# Substitutions in a nanobody against steroid Delta-isomerase

The target was steroid Delta-isomerase from Polymorphobacter sp.

Target sequence: MLDIEKMTAAVHAYVEGFAKGDPSIIANLFAEDATVEDPIGSPIRHGRAAIHAFYTESMQTGAKLTINGPIRVGADHAAFAFSVNLHFGGSDKHVDVIDTFRFNDNNEITEMRAFWGPGNMHGF

Starting nanobody, numbered sequentially along the chain: QVQLVESGGGSVQAGGSLRLSCAASGSTSIILGFGWFRQAPGKEREGVAALSLLLDSTYYADSVKGRFTVSLDNAKNTVYLQMNSLKPEDTALYYCAATWPLNIFKPDESSYNYWGQGTQVTVSA

Folding the sequences together gives this model.
Amino acid sequence: MLDIEKMTAAVHAYVEGFAKGDPSIIANLFAEDATVEDPIGSPIRHGRAAIHAFYTESMQTGAKLTINGPIRVGADHAAFAFSVNLHFGGSDKHVDVIDTFRFNDNNEITEMRAFWGPGNMHGF
Amino acid sequence: QVQLVESGGGSVQAGGSLRLSCAASGSTSIILGFGWFRQAPGKEREGVAALSLLLDSTYYADSVKGRFTVSLDNAKNTVYLQMNSLKPEDTALYYCAATWPLNIFKPDESSYNYWGQGTQVTVSA
């Protein structure tokens, strides 16, 4: 039986990391050899150190995340829709994204993929 | 799509100055960063300077810090690279690049989605 509660909690911790501006909260969710592909089609970040650096830079934007609708969990995966909310240039912007997380047996994220492209960028 | 066209390259003696221009056209409203890259003969392409529209910040490679300045004219959708105190080792093909993902602000070549064709800069001793 997969641990649905732990996978769901990881999604909320991910959002909380951005809310607090703390990239270690996010990096600690990942396995040591995990990958991040964000957005889909971009170069893949390999390993927890590279992932930490990636989220450190992402959080400099002041981005805050809002989950849209239910978190989907099945097998060893979670998927969730969310908005990335930004303010710059005198106005609010947002990006509509779907993330997927794959987990190992220790409930660590082994693969994160973020689905978005230019057509998902609003207010820019 | 975004198109980038560089201009302003040429030949100059050491100690001289050049200003490169990169005109952006097409779907430019989604661009959140620009970078300048260069490739000397027999070397890998390297990042020289970057400008983040999102963070309102700039980045320079150590080899050009204090000599090169990147800037943007929003009204013209044109990015400039002002190159002062040029040295023979600055001789290279210079590329303008642009990116739209929110999380890319360093002159890391793999992070850029759109590229110009390049403009040659030659610095003679």

All structures and outcomes here were computed, not measured.

## Step 1: F105K

F105K replaced the binder's Phe105, a CDR3 residue that lay against the target's Glu57. Were it adopted, the models said, the target would be held more weakly, so the starting design remained the parent, the best so far. The variant had no reliable docked position. Lysine might seem a natural partner for glutamate, but any attraction apparently failed to make up for the change.

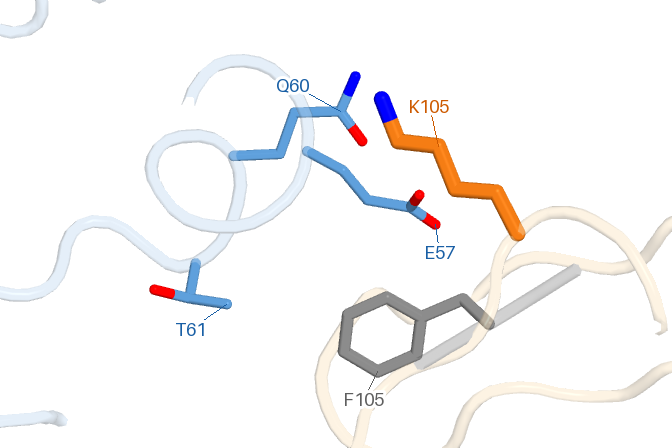
F105K laid onto the parent's pose near target Glu57, Gln60 and Thr61, with the old side chain gray, the new one orange and target residues blue. Only one of the repeated predictions is pictured each time, with dashes for its possible hydrogen bonds; a bond that most other predictions lack is treated as absent in the text.

## Step 2: S29W and W100Y

In the binder, Ser29 of CDR1 grazed the target's Phe124, while Trp100 of CDR3 spanned target Pro39, Trp116, Gly117, Pro118 and Met121. Together, S29W and W100Y reduced predicted binding and were dropped. No dependable pose emerged. Tyrosine may have covered that broad patch less well, though the added bulk at position 29 could also have been responsible.

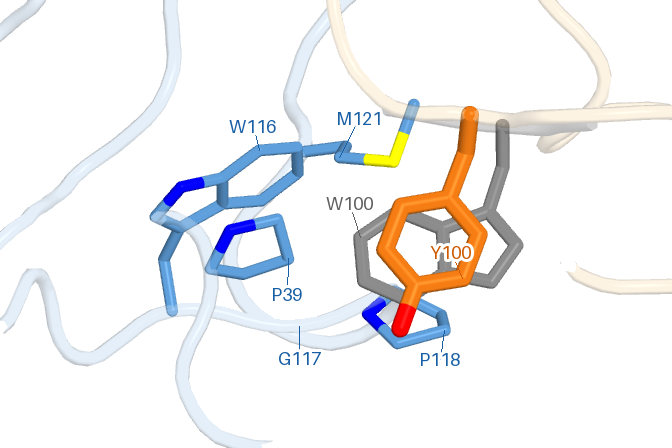
W100Y beside target Pro39, Trp116, Gly117, Pro118 and Met121.

## Step 3: S29I

S29I changed only the binder's Ser29, at the edge of target Phe124. Its computed effect on binding was unfavorable, and the parent stood. The complex could not be modelled with confidence, so no contact explained the loss. Isoleucine's branching close to the backbone may have suited CDR1 poorly.

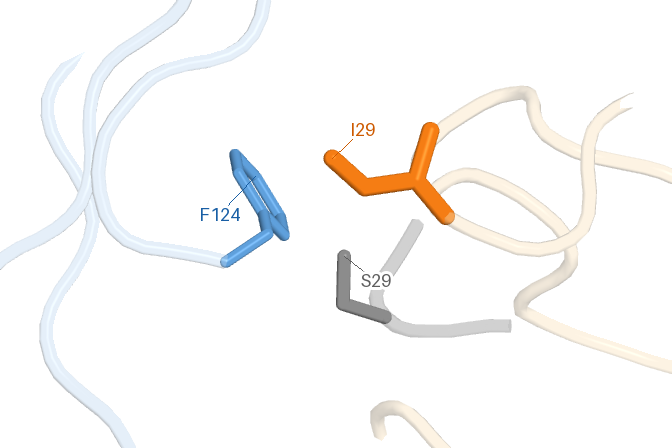
S29I near target Phe124.

## Step 4: S110R

The binder's Ser110, in CDR3, rested on Pro43 in a target loop. The S110R variant showed improved predicted binding and became the parent. Arg110 met the same proline, with no salt bridge evident. Its long side chain plausibly offered the ring more surface than serine had.

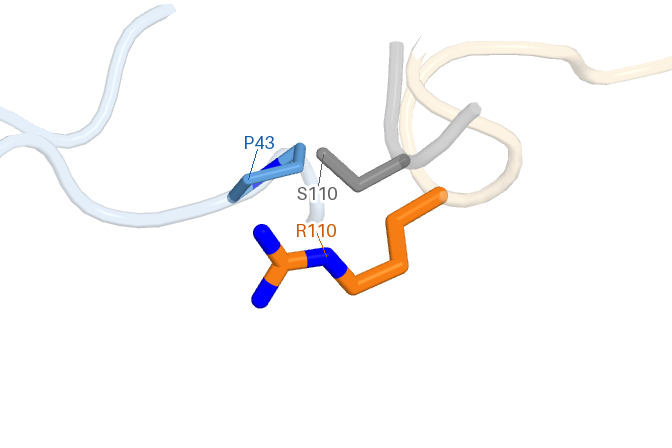
S110R beside target Pro43.

## Step 5: L55F

L55F enlarged the binder's Leu55, a CDR2 residue lying on Gln60 and Thr61 of a target helix. The verdict was that the variant was predicted to bind far worse, and leucine stayed. Its placement on the target was uncertain. A rigid aromatic ring may have fitted the helix surface less well than leucine.

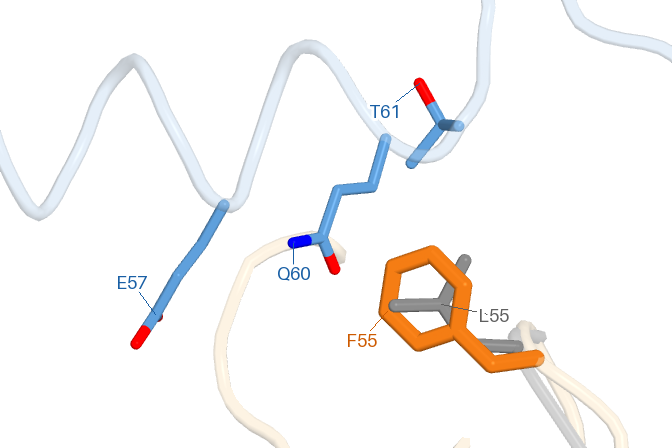
L55F near target Glu57, Gln60 and Thr61.

## Step 6: K106Y

The binder's Lys106, in CDR3, had no consistent contact with the target. Compared with the parent, K106Y produced tighter predicted binding and was kept. Tyr106 made no lasting contact either, although the binder's Leu32 picked up packing against target Phe88. The benefit was probably indirect, perhaps through the way the loops settled.

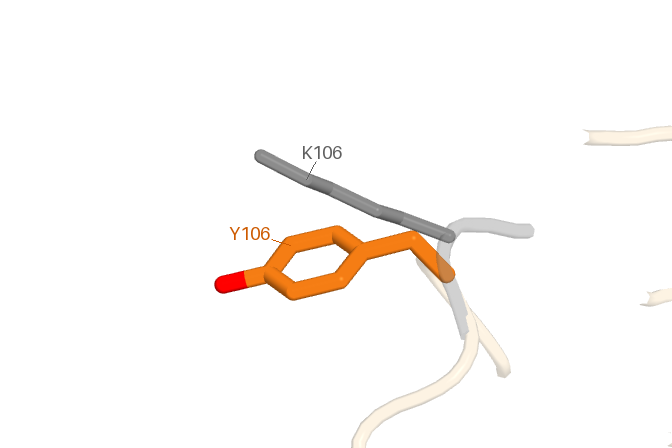
K106Y, with no target residue close enough to be drawn.

## Step 7: F34Y and I104P

Neither Phe34 in the binder's CDR1 nor Ile104 in its CDR3 regularly touched the target. With F34Y and I104P adopted, the target was expected to be held more tightly, and both went forward. Tyr34 still had no steady contact, Pro104 just brushed target Glu57, and the binder's Phe105 lost its packing there. Proline may have stiffened CDR3 usefully, but neither substitution was tested alone.

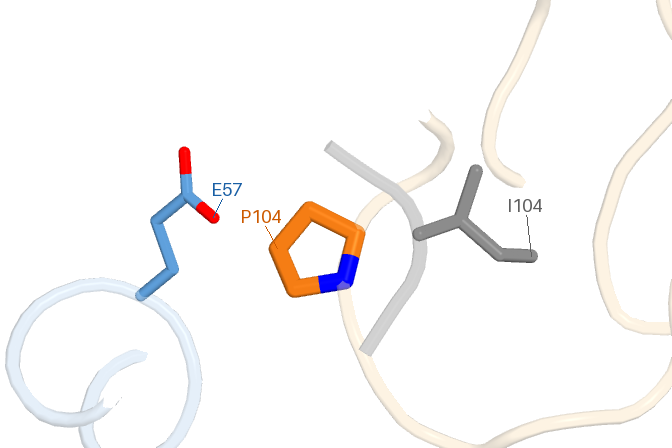
I104P near target Glu57.

## Step 8: N103I

The binder's Asn103, in CDR3, packed against target Phe54 and hydrogen-bonded to Ser58 on the same helix. What N103I did to predicted binding was improve it, making this variant the parent.

Ile103 gave up that hydrogen bond but lay against target Phe54, Glu57 and Ser58, while its backbone hydrogen-bonded to target Arg45. The binder's Asp108 also reached target Pro43. A nonpolar side chain probably suited the neighborhood of Phe54 better than an amide.

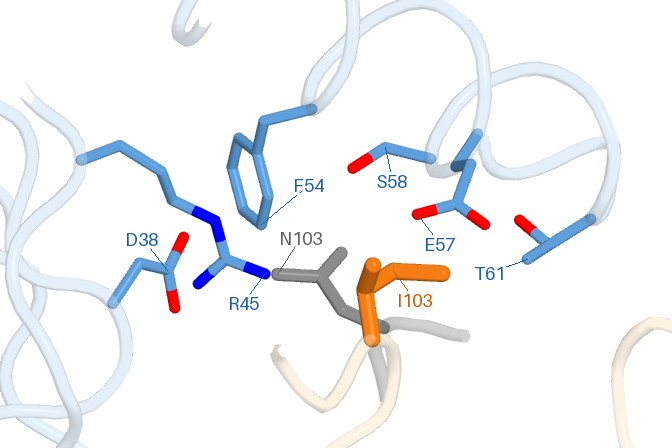
N103I among target Asp38, Arg45, Phe54, Glu57, Ser58 and Thr61.

## Step 9: S29M and R110F

S29M altered the binder's light touch on target Phe124, and R110F replaced its arginine on target Pro43. The modelled effect on binding was strongly unfavorable, so neither was retained. There was no trustworthy pose to inspect. Losing the helpful arginine was one possible cause, but methionine's share could not be separated.

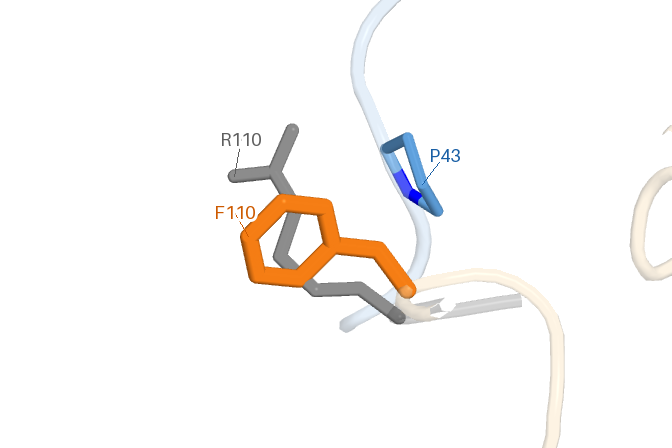
R110F laid onto the parent's pose near target Pro43.

## Step 10: L102P

The binder's Leu102, in CDR3, reached Leu86 on a target strand and Trp116 on a loop. The L102P variant showed sharply reduced predicted binding and was set aside.

Pro102 kept Trp116 but lost Leu86. The binder's Pro101 gained contact with Trp116, while its Phe105 came away from target Pro43 and Arg45. Proline's short reach and constrained backbone probably reshaped the loop at this hydrophobic site.

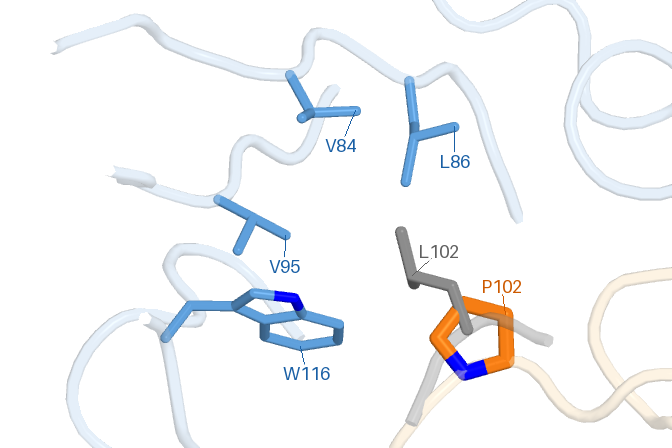
L102P near target Val84, Leu86, Val95 and Trp116.

## Step 11: I30E and L55H

The binder's Ile30, in CDR1, sat on target Pro118 and Met121, and its Leu55 now lay along target Glu57, Gln60 and Thr61. With I30E and L55H, the forecast was much worse binding, and the parent was unchanged. No convincing complex formed in the models. Placing a charge on a nonpolar patch is usually costly, though another ring at position 55 may have hurt too.

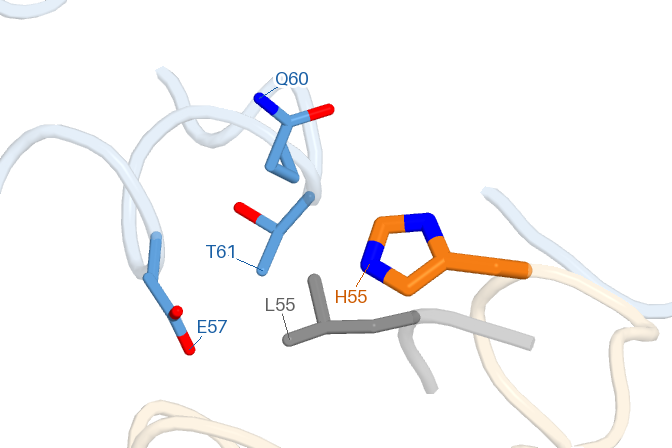
L55H near target Glu57, Gln60 and Thr61.

## Step 12: L55V

L55V shortened the binder's leucine on target Glu57, Gln60 and Thr61. Against the parent, it gave looser predicted binding and was discarded. Val55 touched the same residues, so the contacts alone did not explain the difference. Given the phenylalanine result, the helix seemed to prefer leucine's particular length and shape.

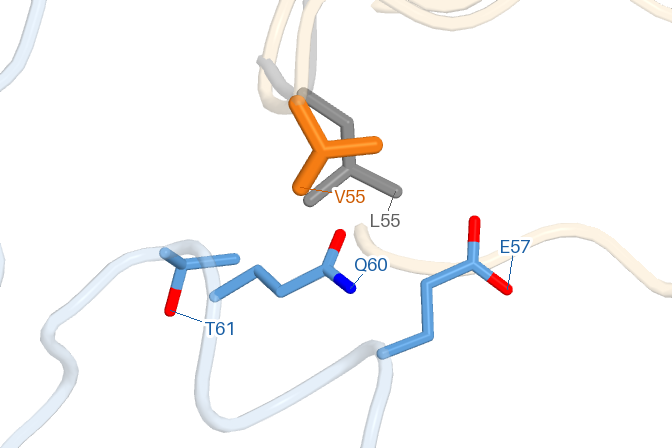
L55V beside target Glu57, Gln60 and Thr61.

## Step 13: L32R and P101L

The binder's Leu32, in CDR1, nestled against target Phe88, Met121 and Phe124, while Pro101 in CDR3 met target Pro39. Had L32R and P101L been adopted, the predicted hold on the target would have been far weaker, so both were left behind. The docking was too uncertain to read. Arginine among hydrophobic side chains was a plausible culprit, but it was not tested separately.

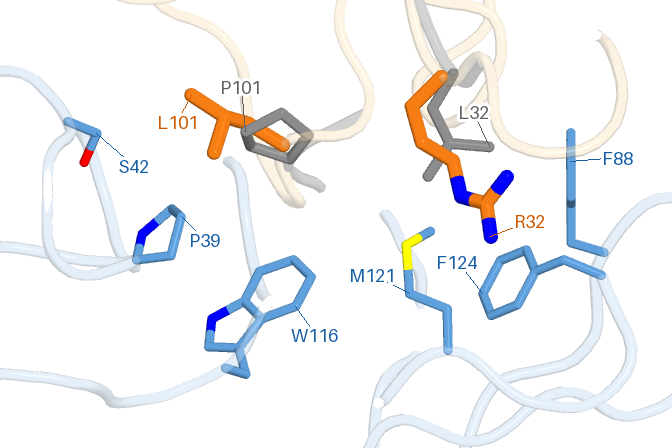
L32R and P101L laid onto the parent's pose near target Pro39, Ser42, Phe88, Trp116, Met121 and Phe124.

## Step 14: P101Y and F105A

In the binder's CDR3, Pro101 touched target Pro39, and Phe105 now leaned on target Pro43 and Arg45. P101Y with F105A improved computed binding, and this variant became the parent.

Tyr101 kept Pro39 and extended to target Ser42, while Ala105 retained only Pro43. Tyrosine may have covered more of the target loop, or alanine may have eased crowding. Either way, a ring at position 105 was dispensable in this setting.

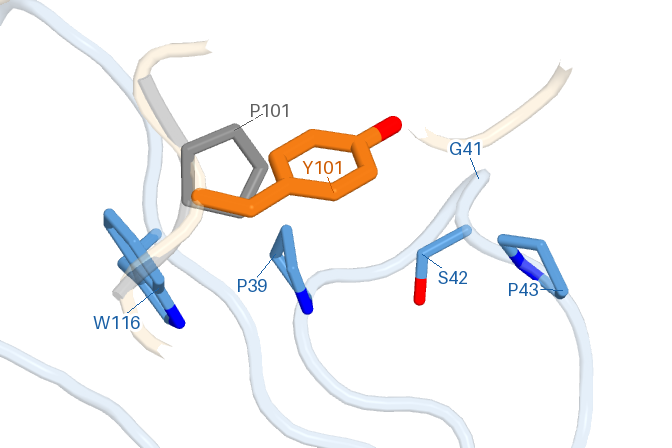
P101Y near target Pro39, Gly41, Ser42, Pro43 and Trp116.

## Step 15: S29F

S29F put a ring in place of the binder's Ser29, which still only skimmed target Phe124. The predicted effect on binding was essentially nil, and serine stayed. Phe29 did pack against Phe124, but the binder's Leu32 lost target Phe88 and its Leu55 lost target Glu57. The gain and losses may have cancelled.

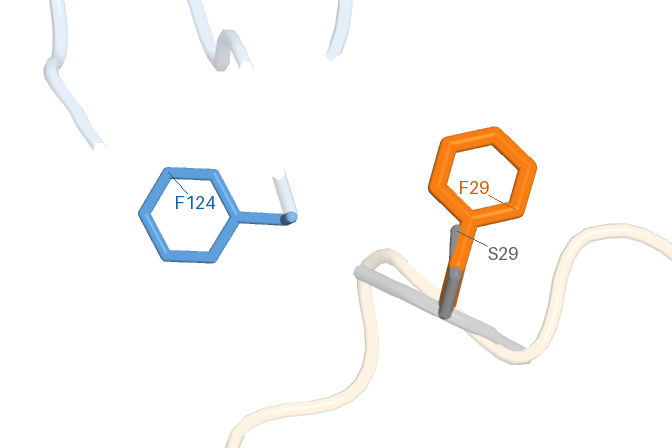
S29F beside target Phe124.

## Step 16: L102H

L102H replaced the binder's Leu102, which at this point rested on target Trp116. The variant showed greatly reduced predicted binding and was not kept.

His102 hydrogen-bonded to target Glu57 instead, and the binder's Tyr101 took up contact with Trp116. Meanwhile, the binder's Ile103 lost both target Phe54 and its backbone bond to Arg45, and Leu55 lost Glu57. The new polar contact seemingly came at the price of a displaced CDR3.

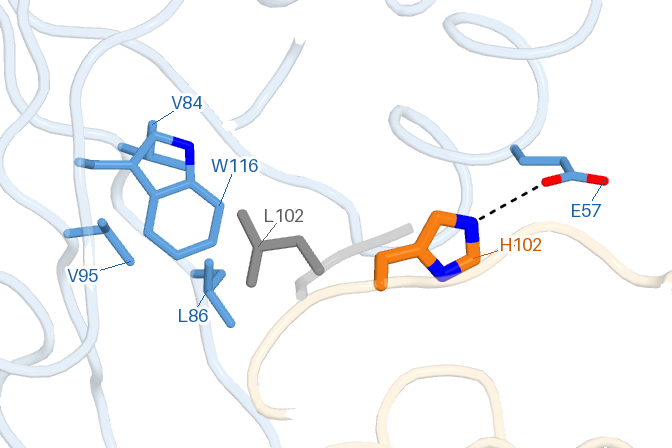
L102H near target Glu57, Val84, Leu86, Val95 and Trp116.

## The final design

The best design came from step 14 and carried F34Y, P101Y, N103I, I104P, F105A, K106Y and S110R. It was predicted to bind far better than the start, with a confidently modelled interface.

Final sequence: QVQLVESGGGSVQAGGSLRLSCAASGSTSIILGYGWFRQAPGKEREGVAALSLLLDSTYYADSVKGRFTVSLDNAKNTVYLQMNSLKPEDTALYYCAATWYLIPAYPDERSYNYWGQGTQVTVSA

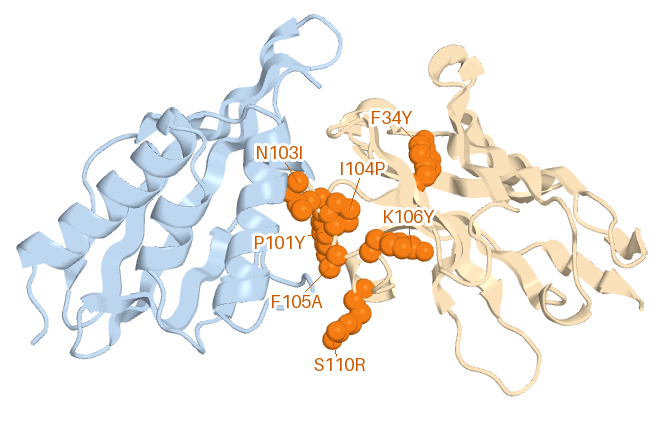
The final complex, with the target pale blue, the binder pale orange and the side chains that differ from the start as orange spheres.

## What this target wants from a binder

The predictions favored a largely hydrophobic interface. The binder's Ile30, Leu32 and Trp100 covered the target surface around Pro118, Met121 and Phe124, with Trp100 and Leu102 on target Trp116. In CDR2, Leu53 and Leu54 met target Phe88, Leu55 followed the helix, and Tyr59 hydrogen-bonded to target Glu57.

The clearest preferences were for leucine at binder positions 55 and 102, isoleucine at 103 against target Phe54, and arginine over serine at 110 against target Pro43. Tyrosine at 101 with alanine at 105 was favored as a pair. Tyr106, and Tyr34 with Pro104, helped despite little direct contact.

The models argued against phenylalanine or valine at binder position 55, proline or histidine at 102, and lysine at 105. No variant enlarging position 29 brought a gain. Charges at 30 and 32 and a smaller ring at 100 also looked risky, although each was tried only alongside another substitution.